Engineer: The target is thioredoxin from Thioalkalivibrio, and the binder is a 72-residue minibinder.
Target sequence: MSQSSSADKPGASGDLPALDAGGFHHRLQEVPGAAVVLFTRRGCSACHAMGDALRRWQVEGDAPALFCVDAEVDTALVREFEVFHLPALFVFVDGEYHGPLQTPPRVPLLRQALQARLRLPPEEAP
Starting binder, the first baseline: NRKMSKERLRRVLARALSFIGFSEEEINEILDKLFKGELSEEIKKEIDKKAKENPKAAWSLEDILEIFEENQ

Structure prediction before any mutation:
């Protein structure tokens, strides 16, 4: 009976740090270079597939800084970024909104989508 | 800061309703009634049901109503 000692830390194998509305912009401004934010919800299998792909990307060692937002809790962020459909991925560069990613949840495609997005100029945040 | 224009508000709500699963015709009818203050409880229940049936839709009925009221 050691559940409290060995399994207390959710995400020891790569859980994404969560952002909430209060710390979102401040935390992202502390990240040099690219960051990718996943909007997700419990009970959304497509969201969980995307989260799993991002965690695998972290293991491969060339992922950008990765974060998540609980779209069921942080409705202010959902509205701010006009997130209508989950999962949603957004790129920030040096703390500034850069644009969305549209990609299947596979590491090679995530890598390709990020590089393509970074070659484009930043979009105006919604 | 500033409230959305009526045109932008309508576009935002239309996109939310589209991802919930309503057709363009249904969306126009819903929004026409909402902006006139005539959205029935029956239609609200339909929006609520359809949003809950779609786990990939990010907006709920409450989100729709709150953003509408915030921009009046």
């Amino acid at each position: 009976m050691s559940q409290s000692s060995s399994a207390d830390k959710p995400g020891a194998s790569g859980d994404l740090p969560a952002l909430d509305a209060g710390g979102f912009h401040h935390r992202l401004q502390e990240v040099p270079g690219a960051a990718v934010v996943l909007f997700t919800r419990r009970g959304c299998s497509a969201c969980h597939a995307m989260g799993d792909a991002l965690r695998r990307w972290q293991v491969e060692g060339d992922a950008p800084a990765l974060f998540c937002v609980d779209a069921e809790v942080d409705t202010a962020l959902v509205r701010e970024f006009e997130v209508f459909h989950l999962p949603a991925l957004f790129v920030f560069v040096d703390g500034e909104y850069h644009g969305p990613l549209q990609t299947p949840p596979r590491v090679p495609l995530l890598r390709q989508a990020l590089q393509a997005r970074l070659r484009l100029p930043p979009e105006e945040a919604p | 800061n500033r409230k959305m224009s009526k045109e932008r508000l309508r576009r935002v709500l239309a996109r939310a309703l589209s991802f919930i699963g309503f057709s363009e015709e249904e969306i126009n009818e819903i929004l026409d009634k909402l902006f006139k203050g005539e959205l029935s409880e029956e239609i609200k229940k339909e929006i609520d049901k359809k949003a809950k049936e779609n786990p990939k839709a990010a907006w709920s009925l409450e989100d729709i109503l709150e953003i509408f009221e915030e921009n009046q």
Every structure and every outcome here is a prediction model's reading of the interface, not something measured in a lab.

Engineer: Step 1 is A58→L, in a binder loop. In a hypothetical where the baseline acquires it, which direction would binding move?

Analyst: A58 packs against the target's V83, F84 and L86, and its backbone hydrogen-bonds with the backbone of F84. With leucine, binding moves downward, most likely, and by a large margin. The model no longer finds a docked arrangement it trusts, so there are no new contacts to read. Leucine is much bulkier than alanine, so crowding is a plausible reason. The baseline keeps A58.

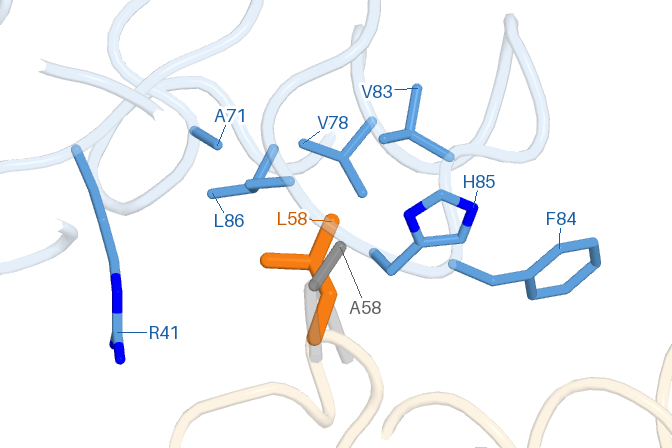
Close-up of A58→L near the target's V83, F84 and L86, with the old side chain in gray, the new one in orange and the target's residues in blue. Throughout, dashed lines are the polar contacts of just the one model drawn; a bond that most other predictions lack is treated as absent in the text.

Engineer: Step 2 is A16→V, in helix 1 of the binder. Any binding benefit from that mutation?

Analyst: A16 is a small side chain resting on the target's F84. As for valine there: none. It's a large predicted liability, and the docked pose loses the model's confidence. Valine is only modestly bigger, but the likely inference is that this spot against F84 has little room to spare. The baseline is unchanged.

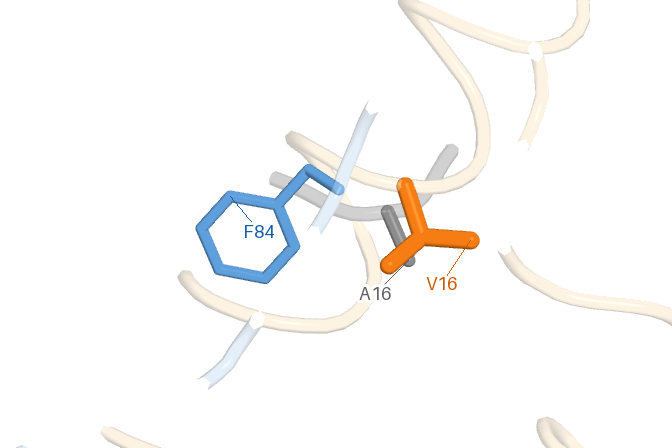
Close-up of A16→V beside the target's F84.

Engineer: Step 3 stays in helix 1: V12→A. I only have budget for variants that improve binding. Does it qualify?

Analyst: V12 also packs on the target's F84. The mutation doesn't qualify; predicted binding goes down, far down. Once again the model can't place the binder with confidence. Alanine is smaller and offers less greasy surface, so F84 probably loses part of its support. V12 stays.

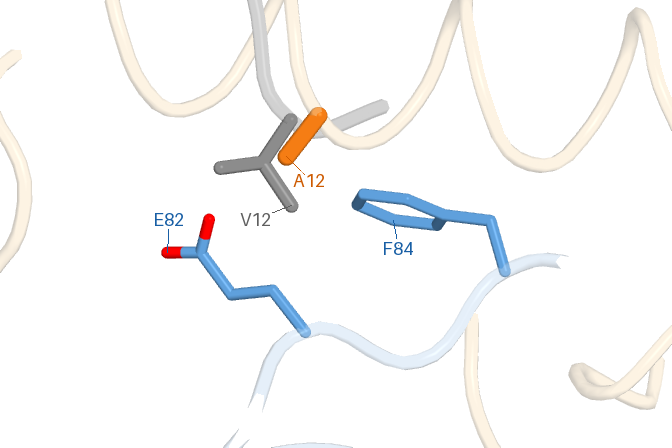
Close-up of V12→A with the target's E82 and F84.

Engineer: Step 4 moves to the loop: K56→M. Would it strengthen how the binder grips the target?

Analyst: K56 lies against the target's A46 and H85, while its backbone pairs with the backbone of L86. With methionine the answer is yes, it strengthens predicted binding. M56 keeps all of those contacts and adds side-chain packing on L86. An uncharged, greasy side chain probably suits L86 and A46 better than lysine's charged one. M56 is carried forward in the new baseline.

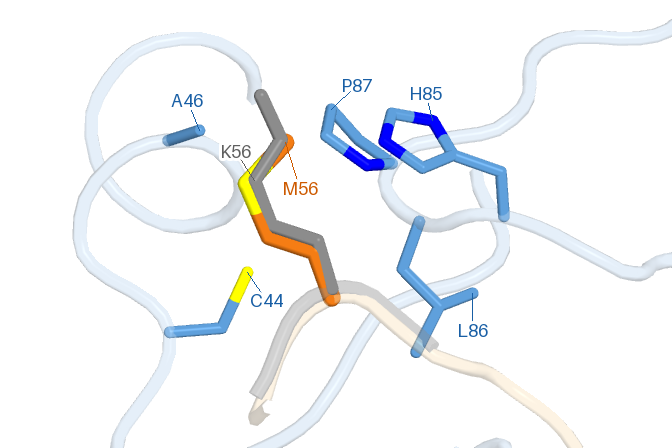
Close-up of K56→M with the target's A46, H85 and L86.

Engineer: Step 5, on the baseline with M56, is F19→M in helix 1. Does it improve binding, or is it a liability?

Analyst: F19 packs on the target's F84 and H85. Methionine there is a liability: predicted binding is worse. M19 still touches both residues, so the contacts alone don't explain the drop. Losing the aromatic ring may matter, but that is only a guess at this stage. F19 stays for now.

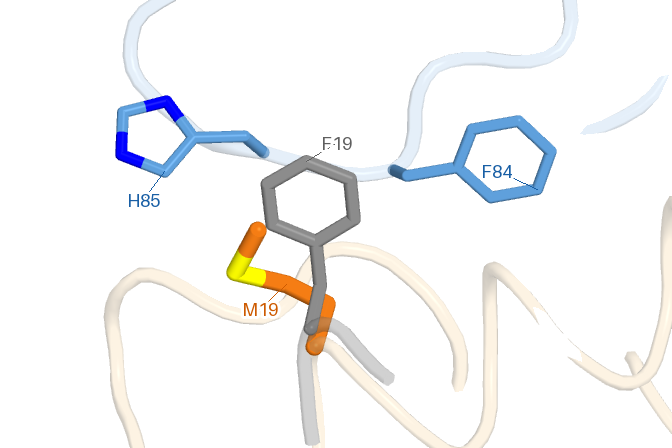
Close-up of F19→M beside the target's F84 and H85.

Engineer: Step 6 is R8→E, also in helix 1. Is this variant predicted to strengthen or weaken binding to the target?

Analyst: R8 forms a salt bridge with the target's E82. The glutamate variant is predicted to weaken binding. E8 holds no lasting contact with the target. Elsewhere, P55 gains packing on the target's G43, while W59 loses its packing on R79. The likely reason is charge: a negative side chain now faces the negative E82. R8 stays.

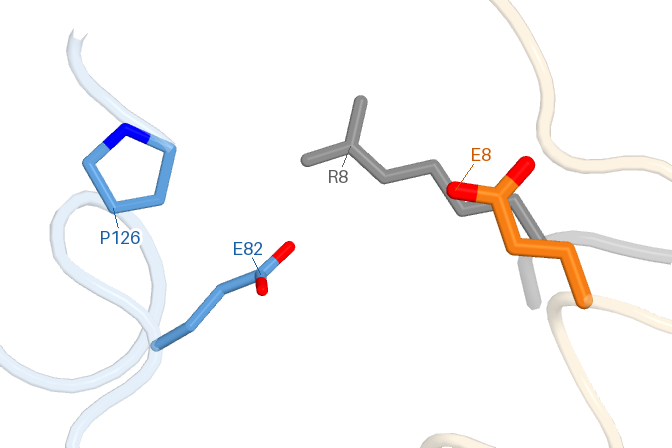
Close-up of R8→E with the target's E82 and P126.

Engineer: Step 7 returns to the loop with A58→F. If the baseline acquires it, which direction would binding move?

Analyst: A58 still sits against V83, F84 and L86 of the target, with its backbone bonded to that of F84. Phenylalanine sends predicted binding downward, most likely, and steeply. No trustworthy docked pose remains. Like leucine, phenylalanine is far larger than alanine, which again fits crowding. The baseline keeps A58.

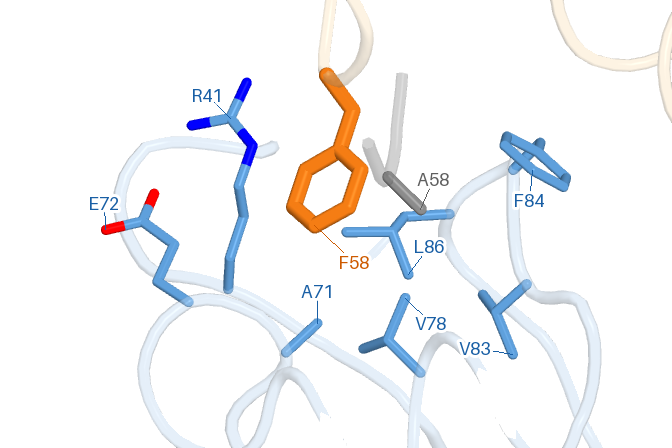
Close-up of A58→F near the target's V83, F84 and L86.

Engineer: Step 8 is F19→P, in helix 1. Any binding benefit?

Analyst: F19 rests on the target's F84 and H85. For proline the answer is yes, a predicted benefit. P19 touches the same two residues. Elsewhere, P55 now packs on the target's G43 and the backbone of A58 hydrogen-bonds to R41, while D63 no longer packs on T75. The gains in the loop may contribute, but why proline at 19 would bring them isn't clear from the contacts. The new baseline carries both M56 and P19.

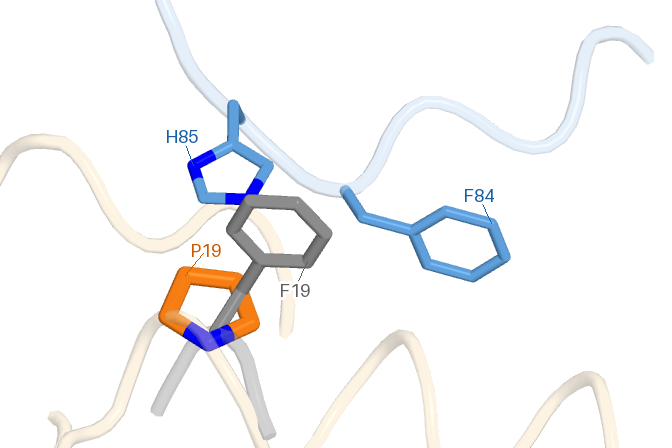
Close-up of F19→P beside the target's F84 and H85.

Engineer: Step 9 is A57→L, in the loop. Does it qualify as a variant that improves binding?

Analyst: A57 uses its backbone to hydrogen-bond to the target's R41. Leucine doesn't qualify; predicted binding goes down by a large margin. The model can't settle on a pose. A larger side chain may keep the loop from lying where A57 lets it, though with no reliable pose that stays an inference. The baseline holds.

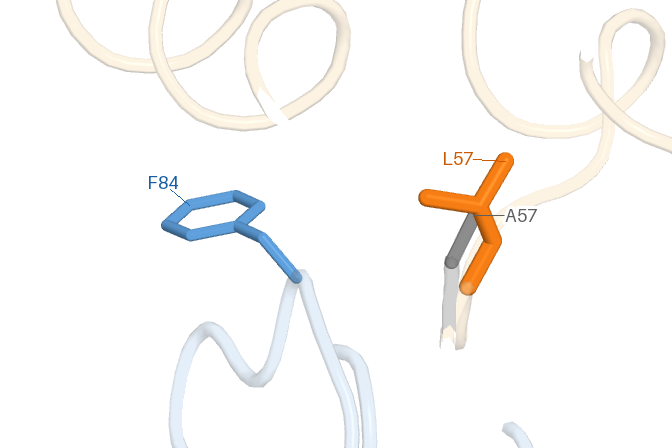
Close-up of A57→L with the target's F84.

Engineer: Step 10 is R15→K, in helix 1. Would it strengthen the grip on the target?

Analyst: R15 packs along the target's F84. With lysine, no: predicted binding stays roughly where it was. K15 packs on F84 as well. Both side chains are long and positively charged, which probably makes them interchangeable here. With nothing gained, the baseline keeps R15.

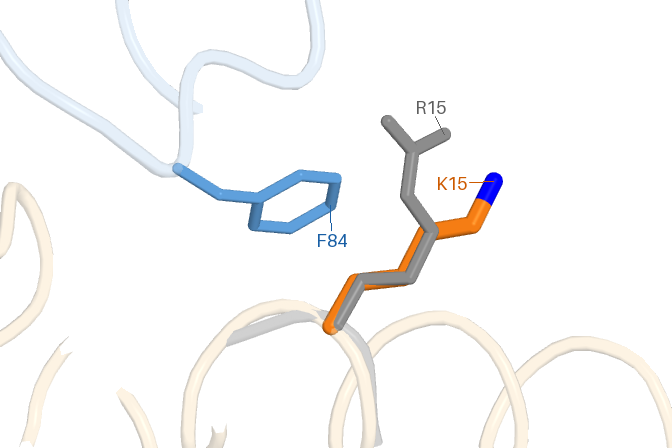
Close-up of R15→K beside the target's F84.

Engineer: Step 11 goes to helix 4: E66→S. Does it improve binding, or is it a liability?

Analyst: E66 forms a salt bridge with the target's R79. Serine is neither; it's predicted to be neutral. S66 replaces the salt bridge with a hydrogen bond to R79, and W59 gains packing on the target's V78. The remaining polar contact may be enough, since E70 is another acidic residue on the same helix that pairs with R79. E66 stays.

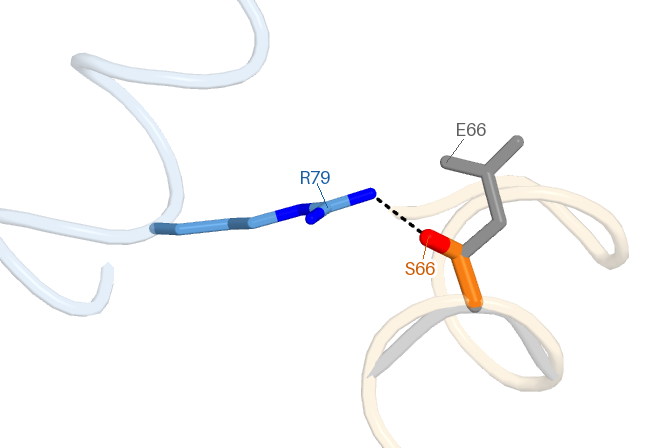
Close-up of E66→S with the target's R79.

Engineer: Step 12 tries A58→L again, this time on the baseline with M56 and P19. Is it predicted to strengthen or weaken binding?

Analyst: A58 now has a backbone hydrogen bond to the target's R41, besides its packing on V83, F84 and L86 and its backbone pairing with F84. Leucine is predicted to weaken binding badly, and the confident pose disappears. The two carried mutations haven't made room for the larger side chain, if size is indeed the problem. A58 remains.

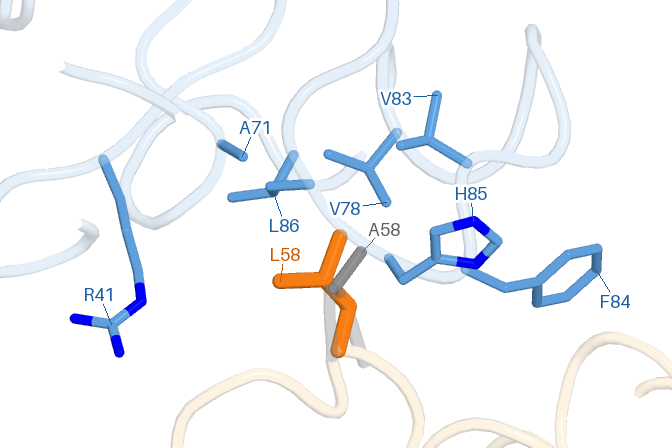
Close-up of A58→L on the newer baseline, with the target's R41, V83, F84 and L86.

Engineer: Step 13 is A57→S, a much smaller change than leucine. Which direction would binding move?

Analyst: A57's backbone hydrogen-bonds to the target's R41. With serine, predicted binding moves downward, most likely. S57 makes only slight contact with R41, F84 and L86, and the backbone hydrogen bonds to R41 from P55 and A58 vanish too. Serine is close to alanine in size, so its added polarity may be what unsettles the loop. The baseline keeps A57.

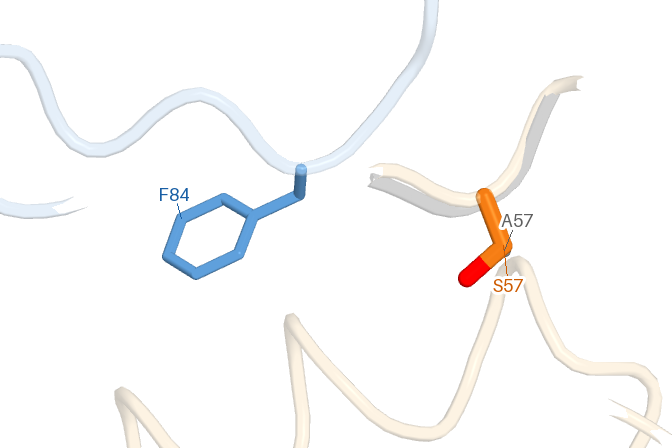
Close-up of A57→S with the target's F84.

Engineer: Step 14 is S60→I, further along the loop. Any binding benefit from it?

Analyst: S60 has no lasting contact with the target. Even so, isoleucine brings none; it's a large predicted liability, and the pose can't be trusted. The contacts don't explain this. Swapping a small polar residue for a bulky greasy one might disturb the binder itself, but nothing here confirms it. S60 stays.

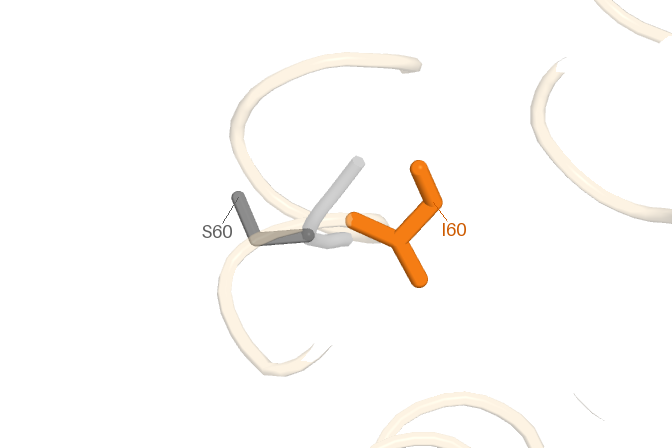
Close-up of S60→I laid onto the earlier design's pose, with no target residue close enough to be drawn.

Engineer: Step 15 is R8→M, in helix 1. Does it qualify for the budget?

Analyst: R8 pairs with the target's E82 through a salt bridge. Methionine doesn't qualify; predicted binding goes down. M8 finds no steady contact, and two others go: the backbone bond from A58 to R41 and the salt bridge from D63 to R79. Methionine has no charge to offer E82, the likeliest reason. R8 is retained.

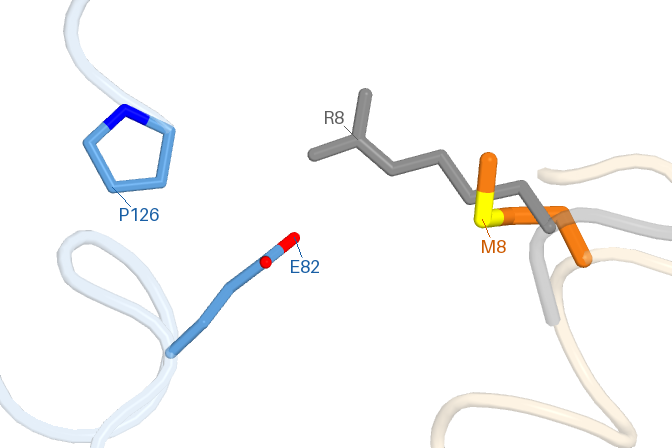
Close-up of R8→M with the target's E82 and P126.

Engineer: Step 16 puts A58→F on the current baseline. Would it strengthen how the binder grips the target?

Analyst: A58 is where it was, packed on V83, F84 and L86, with backbone hydrogen bonds to F84 and R41 of the target. Phenylalanine doesn't help; it weakens the predicted grip severely, with no dependable pose. Its bulk is again the simplest explanation. The baseline is unchanged.

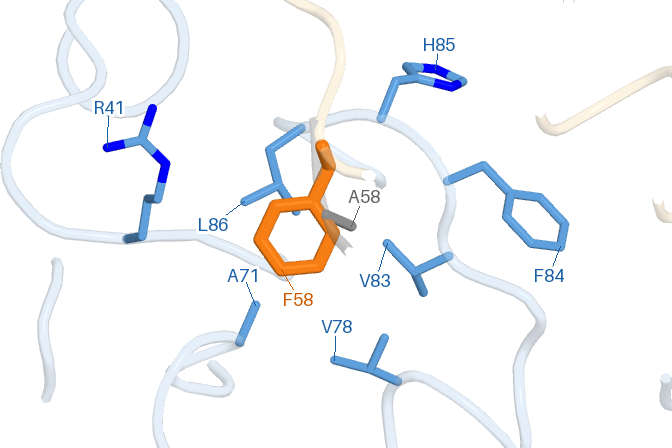
Close-up of A58→F on the newer baseline, with the target's R41, V83, F84 and L86.

Engineer: Step 17 is R15→W, in helix 1. Improvement or liability?

Analyst: R15 packs on the target's F84. Tryptophan is a liability, with predicted binding far worse. W15 still packs on F84, but the backbone bond from A58 to R41 is lost. Tryptophan is bulky and lacks arginine's positive charge; either could matter. R15 stays.

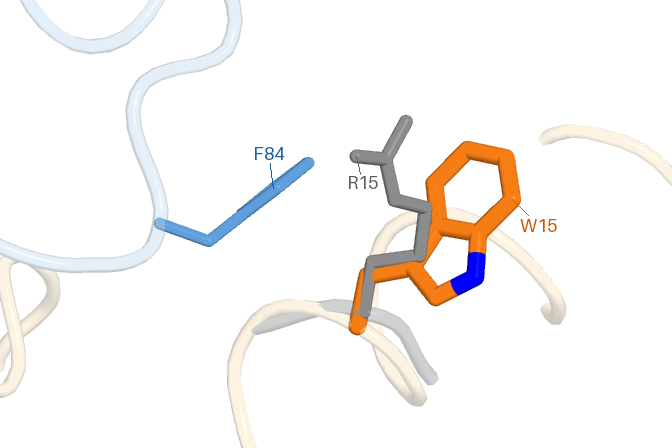
Close-up of R15→W beside the target's F84.

Engineer: Step 18 is R15→I. Is that variant predicted to strengthen or weaken binding?

Analyst: The starting point is the same, R15 against the target's F84. Isoleucine is predicted to weaken binding, again by a lot. I15 keeps touching F84, but P19 loses its packing there and A58 loses its backbone bond to R41. Lysine was tolerated while tryptophan and isoleucine are not, which suggests that the positive charge matters. The baseline keeps R15.

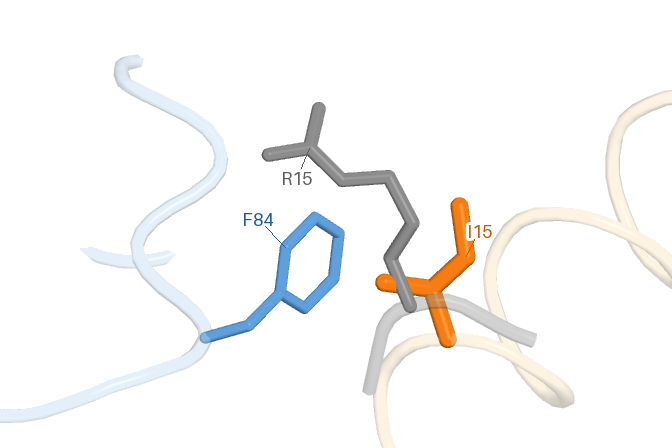
Close-up of R15→I beside the target's F84.

Engineer: Step 19 is P19→Y, in helix 1. Which direction would binding move?

Analyst: P19 packs on the target's F84 and H85. Tyrosine takes predicted binding downward, most likely. Y19 touches both residues, and M56 gains packing on H85, but P55 loses G43 and the backbone of A58 loses R41. So an aromatic ring isn't enough at 19, and the loop contacts that arrived with proline leave with it. P19 stays.

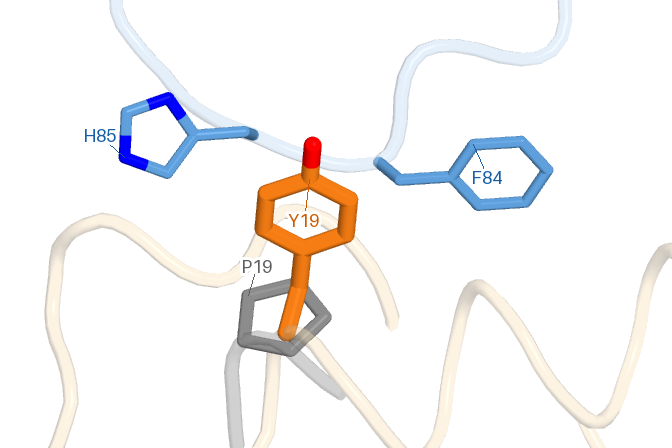
Close-up of P19→Y beside the target's F84 and H85.

Engineer: Which design stands as the overall best?

Analyst: The baseline with K56→M/F19→P, predicted to bind far better than the start.
Final binder: NRKMSKERLRRVLARALSPIGFSEEEINEILDKLFKGELSEEIKKEIDKKAKENPMAAWSLEDILEIFEENQ

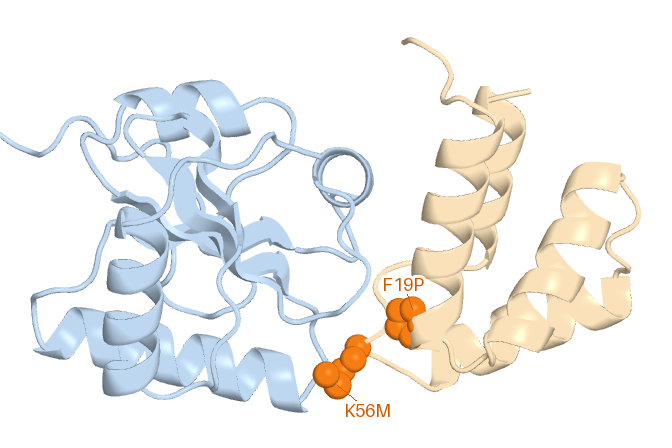
The whole final complex, with the target in pale blue, the binder in pale orange and the side chains that differ from the start as orange spheres.

Engineer: What does this target want from a binder?

Analyst: The predictions favor a close fit around the target's F84. V12 should keep its greasy bulk, since alanine is too little, and A16 should stay small. At 15, a long, positively charged side chain is favored: arginine and lysine score alike in the predictions, while tryptophan and isoleucine fare far worse despite touching F84. At 19, proline is favored over phenylalanine, methionine and tyrosine, though shared contacts leave the reason open.

In the loop, A57 and A58 should stay alanine. Leucine at either, or phenylalanine at 58, costs the confident pose, and even serine at 57 weakens the predicted hold on the target's R41. Methionine at 56 suits A46 and L86 better than lysine does. Isoleucine at 60 is best avoided, for reasons the contacts don't show.

Charge matters at the edges. Position 8 needs a positive side chain for the target's E82; glutamate and methionine both do worse. In helix 4, D63, E66 and E70 all pair with the target's R79, yet serine is tolerated at 66, so that position looks more forgiving. D63 and E70 weren't varied, so their importance is only inferred from their contacts.